Interviewer: The target is the HNH endonuclease signature motif containing protein from Burkholderiaceae: MSVEVRQEQPAFRKAVFEAYGRRCAVSGCDIPEVLEAAHLRGRNWRSGHNAATDGILLRRDLHTLYDRELLELSDGFARFSPRVAHHYAHLEGVSTR

The starting minibinder is: MKFDYDFSIKNREFESDLEYLEESRELLKYLIKENGGKMSKRDLKDFKFLVDFLRNEIKEKLQ

Backbone model:
Amino acid sequence: MSVEVRQEQPAFRKAVFEAYGRRCAVSGCDIPEVLEAAHLRGRNWRSGHNAATDGILLRRDLHTLYDRELLELSDGFARFSPRVAHHYAHLEGVSTR
Amino acid sequence: MKFDYDFSIKNREFESDLEYLEESRELLKYLIKENGGKMSKRDLKDFKFLVDFLRNEIKEKLQ
């Protein structure tokens, strides 16, 4: 497995960006340098999950929290772990659609 | 430094966390210097929180 294959695939990134209007699904941030196409839990690119419906567009900090299970998105709303909730109160409960 | 990649590896090894911290720090510097205020003050605080969070996790792994 090469490093390039482990990085965000260009086609996946493009599809997720288009599906989310080039904005973070939680924060609304539209600065492309900080946006990442995150795989939804249970969806990984090695298993063939590389369509837009397999991902969500997240600002890098929120993507990190999601991957570390400090941010949950499974019910369509952003829910933050108590470990970080004091900082992210401004985003708690926002709809991801 | 490239900011256009995504690490899909969960439970990263310590060296990977350090690389991610370094890249996040460089991106924060870029946003402060080059973004000209396009990123809101709230967004910058959130990004700084990420940098601080990563630094603390690495520090705790070293202890």

Designer: Every structure and binding outcome here is computed, not measured.

Interviewer: What happens with L27Y/D46I/E57D?

Designer: Binder Leu27 rests against target Glu33 and Val34. Asp46 pairs with target Arg59 and hydrogen-bonds to His87 and His90, while Glu57 pairs with target Arg68. The mutant comes out far behind in the prediction, with no reliable placement. Isoleucine cannot make aspartate's polar contacts, which may contribute.

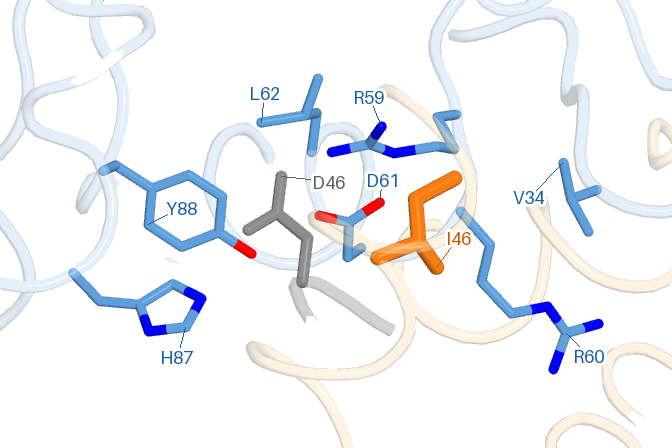
D46I overlaid on the earlier pose near Arg59, Asp61 and His87, with the old side chain gray, the new orange and target residues blue. Throughout, dashed lines are the polar contacts of just the one model drawn; the text counts only contacts that most of the models share.

Interviewer: And L31K/F47W?

Designer: Binder Leu31 touches target Ile31 and Val34, and Phe47 touches Val34 and Arg60. By the model, binding is less likely. Lys31 forms a salt bridge with target Glu33 and Trp47 also reaches Arg59 and Asp61, but the binder shifts and loses hydrogen bonds elsewhere, perhaps outweighing those gains.

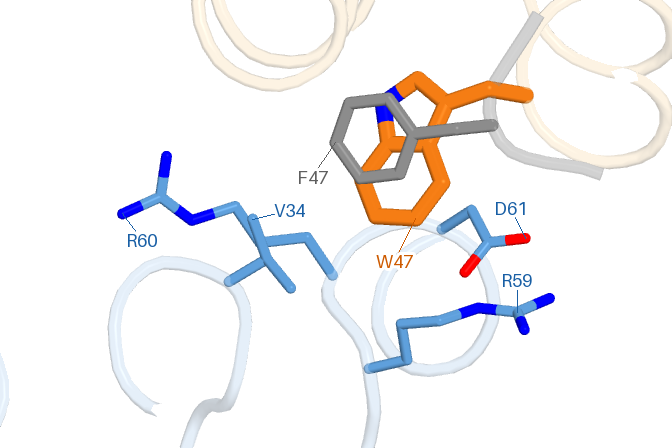
F47W beside target Val34, Arg59, Arg60 and Asp61.

Interviewer: What about F3W/F49L?

Designer: Binder Phe3 only grazes the target, while Phe49 lies against its Val84, His87 and Tyr88. This one falls far behind in the prediction and finds no dependable pose. Leucine may cover that largely aromatic patch less well, though Trp3 could also be responsible.

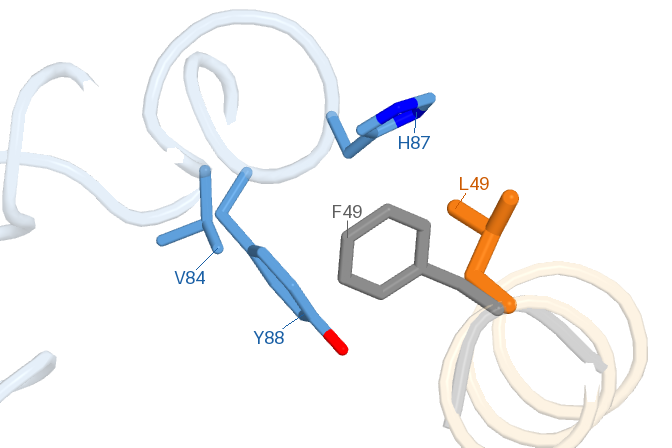
F49L beside target Val84, His87 and Tyr88.

Interviewer: How does E23F/E57Q fare?

Designer: Binder Glu23 brushes target Arg60, and Glu57 has its salt bridge to Arg68. The mutant is less likely to bind, by the model. Phe23 leans on Arg60, but neutral Gln57 only skims Arg68 and Arg83, so the lost charge pair is a plausible cost.

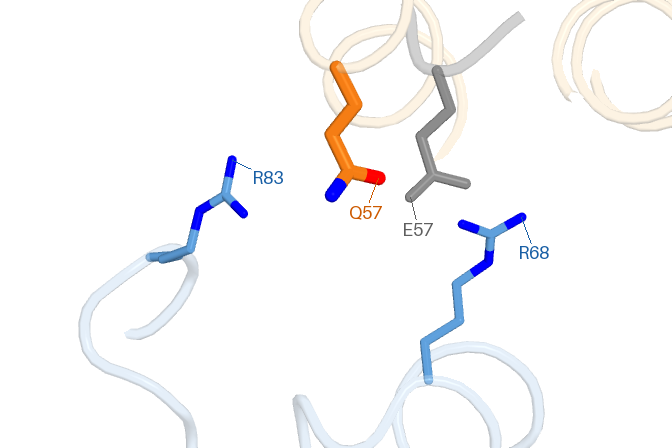
E57Q near target Arg68 and Arg83.

Interviewer: What does D6Y/F7K/D46T do?

Designer: Binder Asp6 grazes target Arg6, and Phe7 has no stable contact. Asp46 engages target Arg59 and the histidines but sits near the like-charged Asp61. The mutant comes out ahead in the prediction and becomes the running best. Thr46 hydrogen-bonds to both Arg59 and Asp61, possibly relieving repulsion. Tyr6 and Lys7 make no lasting target contact, yet could still contribute. In the shifted pose, binder Glu23 pairs with target Arg6 and Arg60.

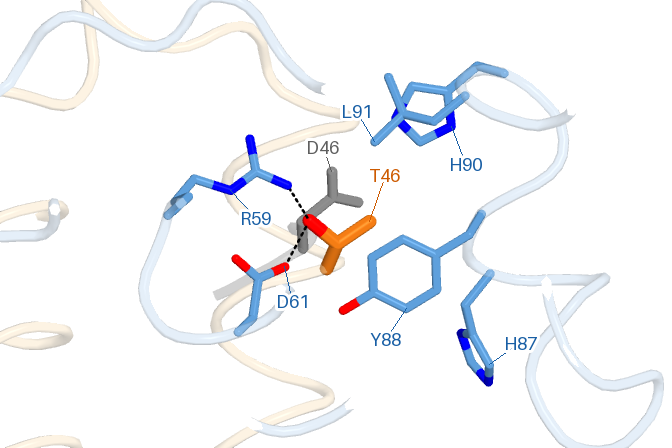
D46T among target Arg59, Asp61, His87 and Tyr88.

Interviewer: From there, R12Y/S24A/D52N?

Designer: Of these binder residues, only Ser24 holds a steady contact, a hydrogen bond to target Arg60. Binding becomes far less likely, by the model, and the placement is uncertain. Alanine lacks the hydroxyl for that bond, which is one possible cause.

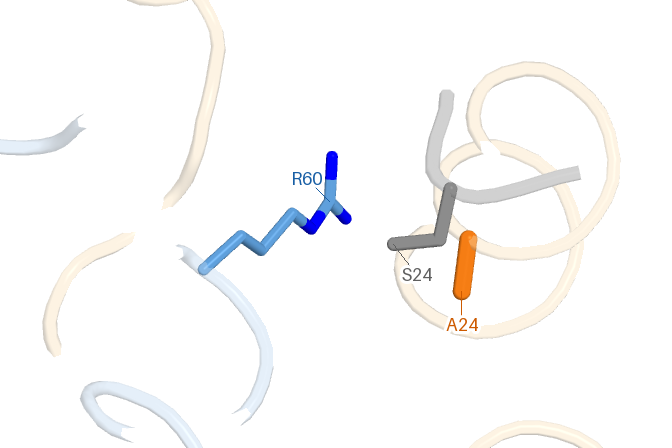
S24A beside target Arg60.

Interviewer: And Y20D/E23Y?

Designer: Binder Tyr20 lies against target Arg6 and Arg60 and hydrogen-bonds to Glu36, while Glu23 pairs with both arginines. The prediction puts this mutant behind. Asp20 takes over a salt bridge to Arg60, and Tyr23 rests against that arginine. Swapping ring and charge apparently fails to replace the contacts with Arg6 and Glu36.

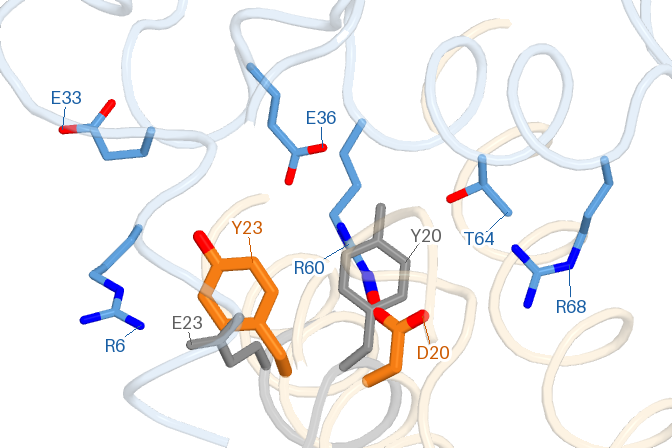
Y20D/E23Y near target Arg6, Glu36 and Arg60.

Interviewer: What comes of K10R/L27V?

Designer: Binder Lys10 has no regular partner, while Leu27 touches target Glu33, Val34 and Arg60. The pair comes out far behind in the prediction, without a trustworthy pose. Valine's branching near the backbone suits helices poorly, which might matter here.

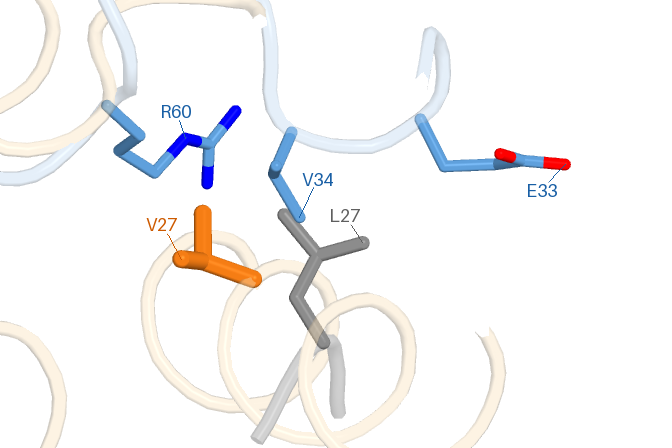
L27V overlaid on the earlier pose by target Glu33, Val34 and Arg60.

Interviewer: How about E23W/L31T/E57H?

Designer: Binder Glu23 and Glu57 pair with target arginines, and Leu31 covers target Ile31 and Val34. By the model, this mutant is much less likely to bind, and it has no settled position. Removing acids and hydrophobic surface together probably costs too much.

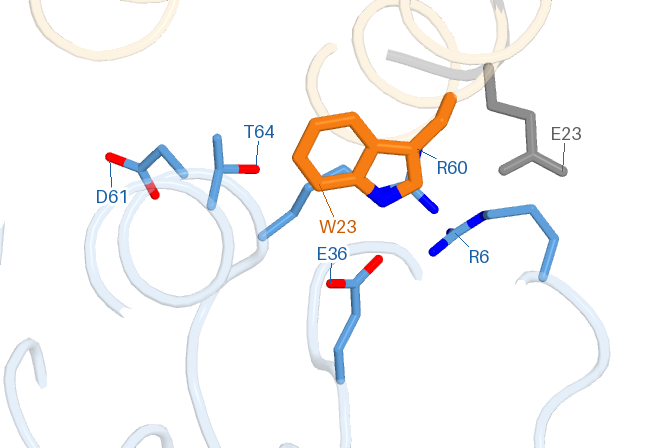
E23W overlaid on the earlier pose near target Arg6, Glu36 and Arg60.

Interviewer: And K7F/R42E?

Designer: Binder Lys7 makes no steady contact, and Arg42 lies against target His90. The result is far behind in the prediction, with no clear docking. Glu42 would sit beside the binder's own Asp43, perhaps crowding negative charge, but restoring Phe7 could matter too.

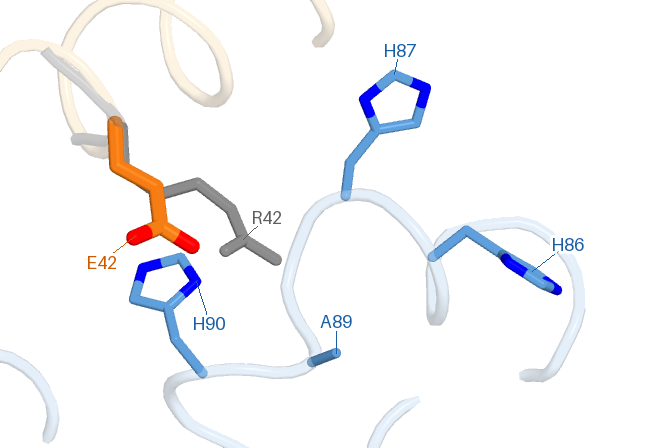
R42E near target His86, His87 and His90.

Interviewer: What about L31I/F49M?

Designer: Binder Leu31 meets target Ile31 and Val34, and Phe49 meets Val84, His87 and Tyr88. The model makes binding far less likely and cannot place the mutant reliably. Both replacements are hydrophobic, suggesting that shape matters at one or both sites.

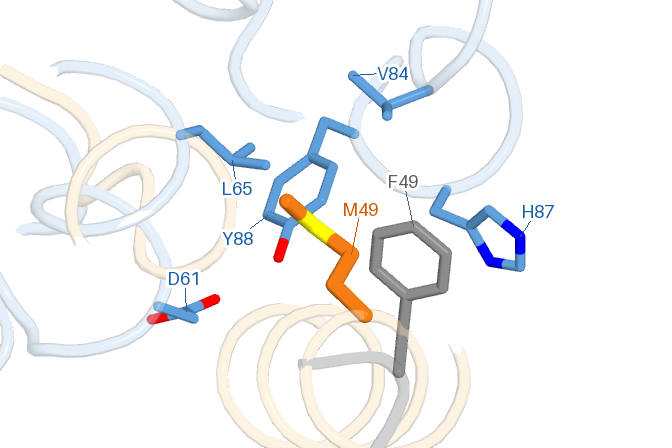
F49M overlaid on the earlier pose by target Val84, His87 and Tyr88.

Interviewer: What happens with I9P/S16Q?

Designer: Neither binder residue touches the target consistently. The mutant comes out ahead in the prediction, so both mutations join the running best. Gln16 grazes target Arg6, Pro9 stays clear, and a shift settles binder Glu57 more closely against target Arg68. These small contact changes don't really explain the gain.

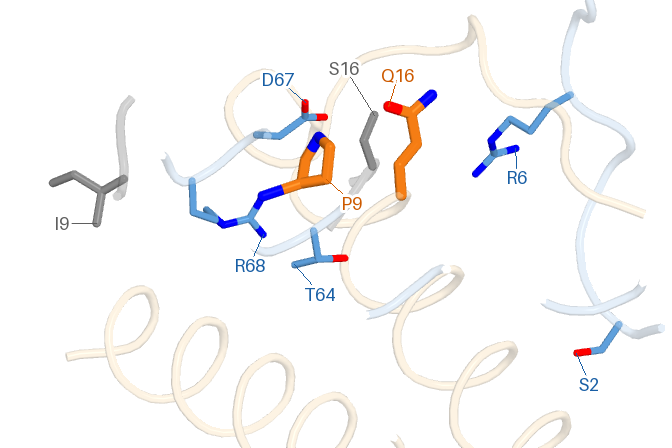
I9P/S16Q with target Arg6, Asp67 and Arg68.

Interviewer: And Y5E/E23I/F49S?

Designer: Binder Tyr5 has no stable target contact, Glu23 pairs with target Arg60, and Phe49 covers the patch around Tyr88. Binding is much less likely, by the model, with no convincing pose. Losing the ring at 49 is a recurring suspect, though never the only change.

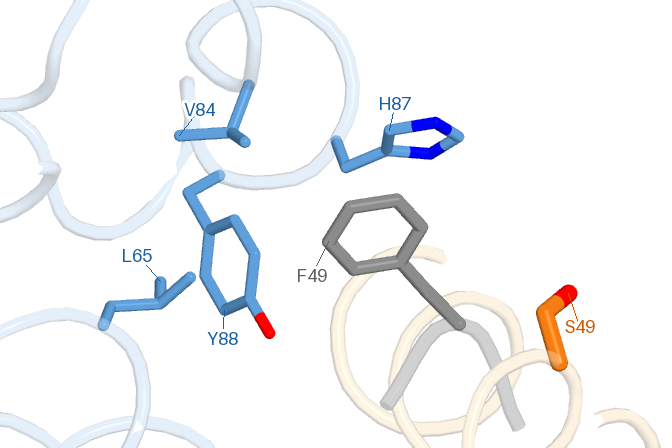
F49S beside target Val84, His87 and Tyr88.

Interviewer: How does S24L/T46D do?

Designer: Binder Ser24 hydrogen-bonds to target Arg60, and Thr46 to Arg59, Asp61 and, through a backbone bond, Tyr88. This mutant lands behind in the prediction. Asp46 regains its salt bridge and histidine bonds, along with the nearby like charge. Leu24 touches Arg60 but cannot hydrogen-bond through its side chain, and binder Leu27 loses contact with that arginine. Either mutation could be the cost.

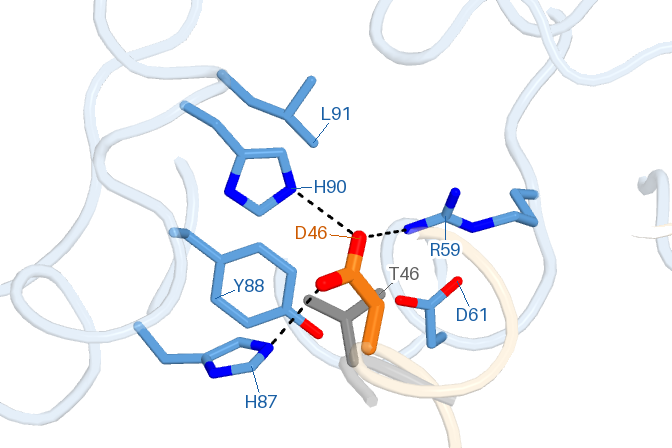
T46D among target Arg59, Asp61, His87 and His90.

Interviewer: What about N35H/R42Q?

Designer: Binder Asn35 brushes target Ile31, and Arg42 rests on His90. The prediction is about level, so the running best stays. His35 settles against Ile31 as binder Lys38 leaves it, while Gln42 keeps His90 and hydrogen-bonds to the backbone of His87. Position 42 seems not to require a positive charge.

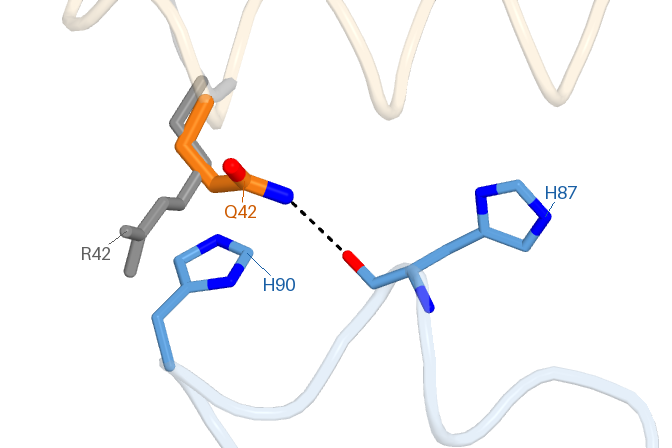
R42Q beside target His87 and His90.

Interviewer: And E23Y/R42Q?

Designer: Binder Glu23 pairs with target Arg60, and Arg42 touches His90. By the model, the mutant is far less likely to bind, and its placement is unresolved. Since Gln42 is tolerated alongside His35, suspicion falls on Tyr23 and the lost salt bridge.

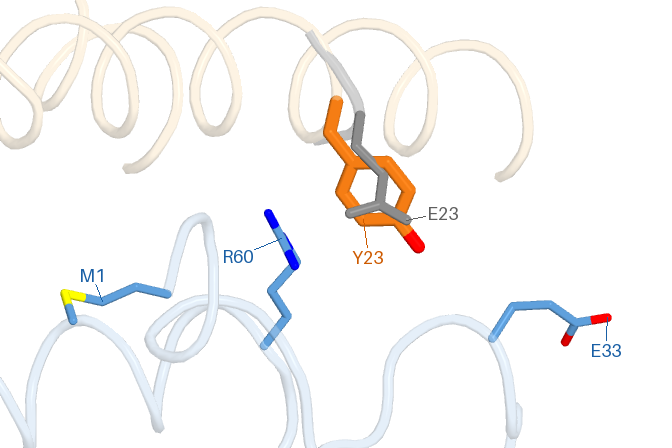
E23Y near target Glu33 and Arg60.

Interviewer: What does L27S/T46D do?

Designer: Binder Leu27 touches target Glu33, Val34 and Arg60, while Thr46 bonds to Arg59, Asp61 and Tyr88. The mutant comes out ahead in the prediction and becomes the running best. Ser27 hydrogen-bonds to Arg60, and Asp46 again engages Arg59, His87 and His90. The pose shifts: binder Asp17 pairs with target Arg68, Tyr20 moves to Asp67, and Glu23 gives up Arg60. Asp46 falls behind with Leu24 yet gains with Ser27, so its value may depend on how the neighboring helix meets Arg60.

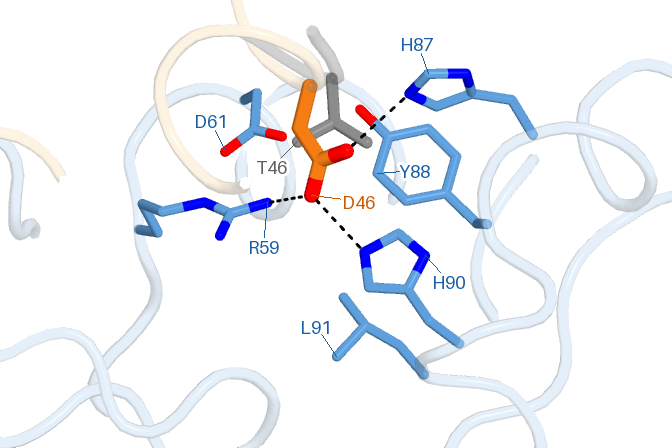
T46D beside target Arg59, Asp61, His87 and His90.

Interviewer: Which design is best overall?

Designer: That last mutant, which carries D6Y/F7K/I9P/S16Q/L27S, with Asp46 restored. It comes out far ahead of the start in the prediction, with a confidently modelled interface.

Its sequence is: MKFDYYKSPKNREFEQDLEYLEESRESLKYLIKENGGKMSKRDLKDFKFLVDFLRNEIKEKLQ

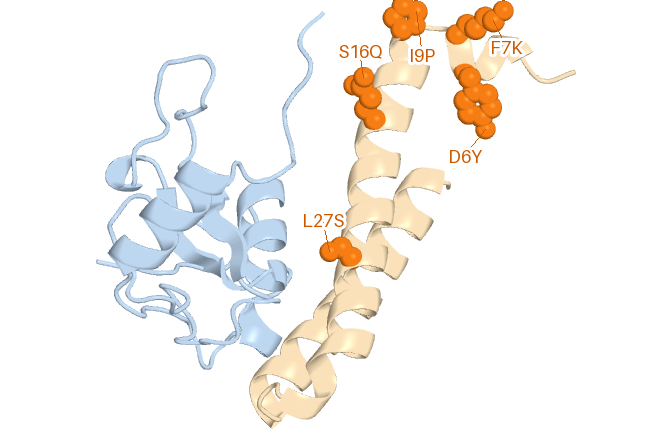
The final complex, with the target pale blue, the binder pale orange and side chains that differ from the start as orange spheres.

Interviewer: What does this target want from a binder?

Designer: The predictions favor two helices carrying acids that face the target's arginines: binder Asp43 and Asp46 at Arg59, Asp17 at Arg68, and Glu57 at Arg83. Threonine also serves at 46, and a small hydroxyl at 24 or 27 suits target Arg60.

They also favor a hydrophobic face. Binder Leu31 and Phe47 cover target Val34, Phe49 covers Val84, His87 and Tyr88, and Leu50, Phe53 and Leu54 lie along Thr64, Leu65 and Leu70. Binder Tyr20 adds a ring and a hydrogen bond at target Asp67.

The predictions argue against replacing Phe49, Leu31 or Glu57, putting tyrosine or valine at 27, or making 23 bulky and hydrophobic, even though Glu23 ends without its salt bridge. Because mutations always come in groups here, each preference remains an inference.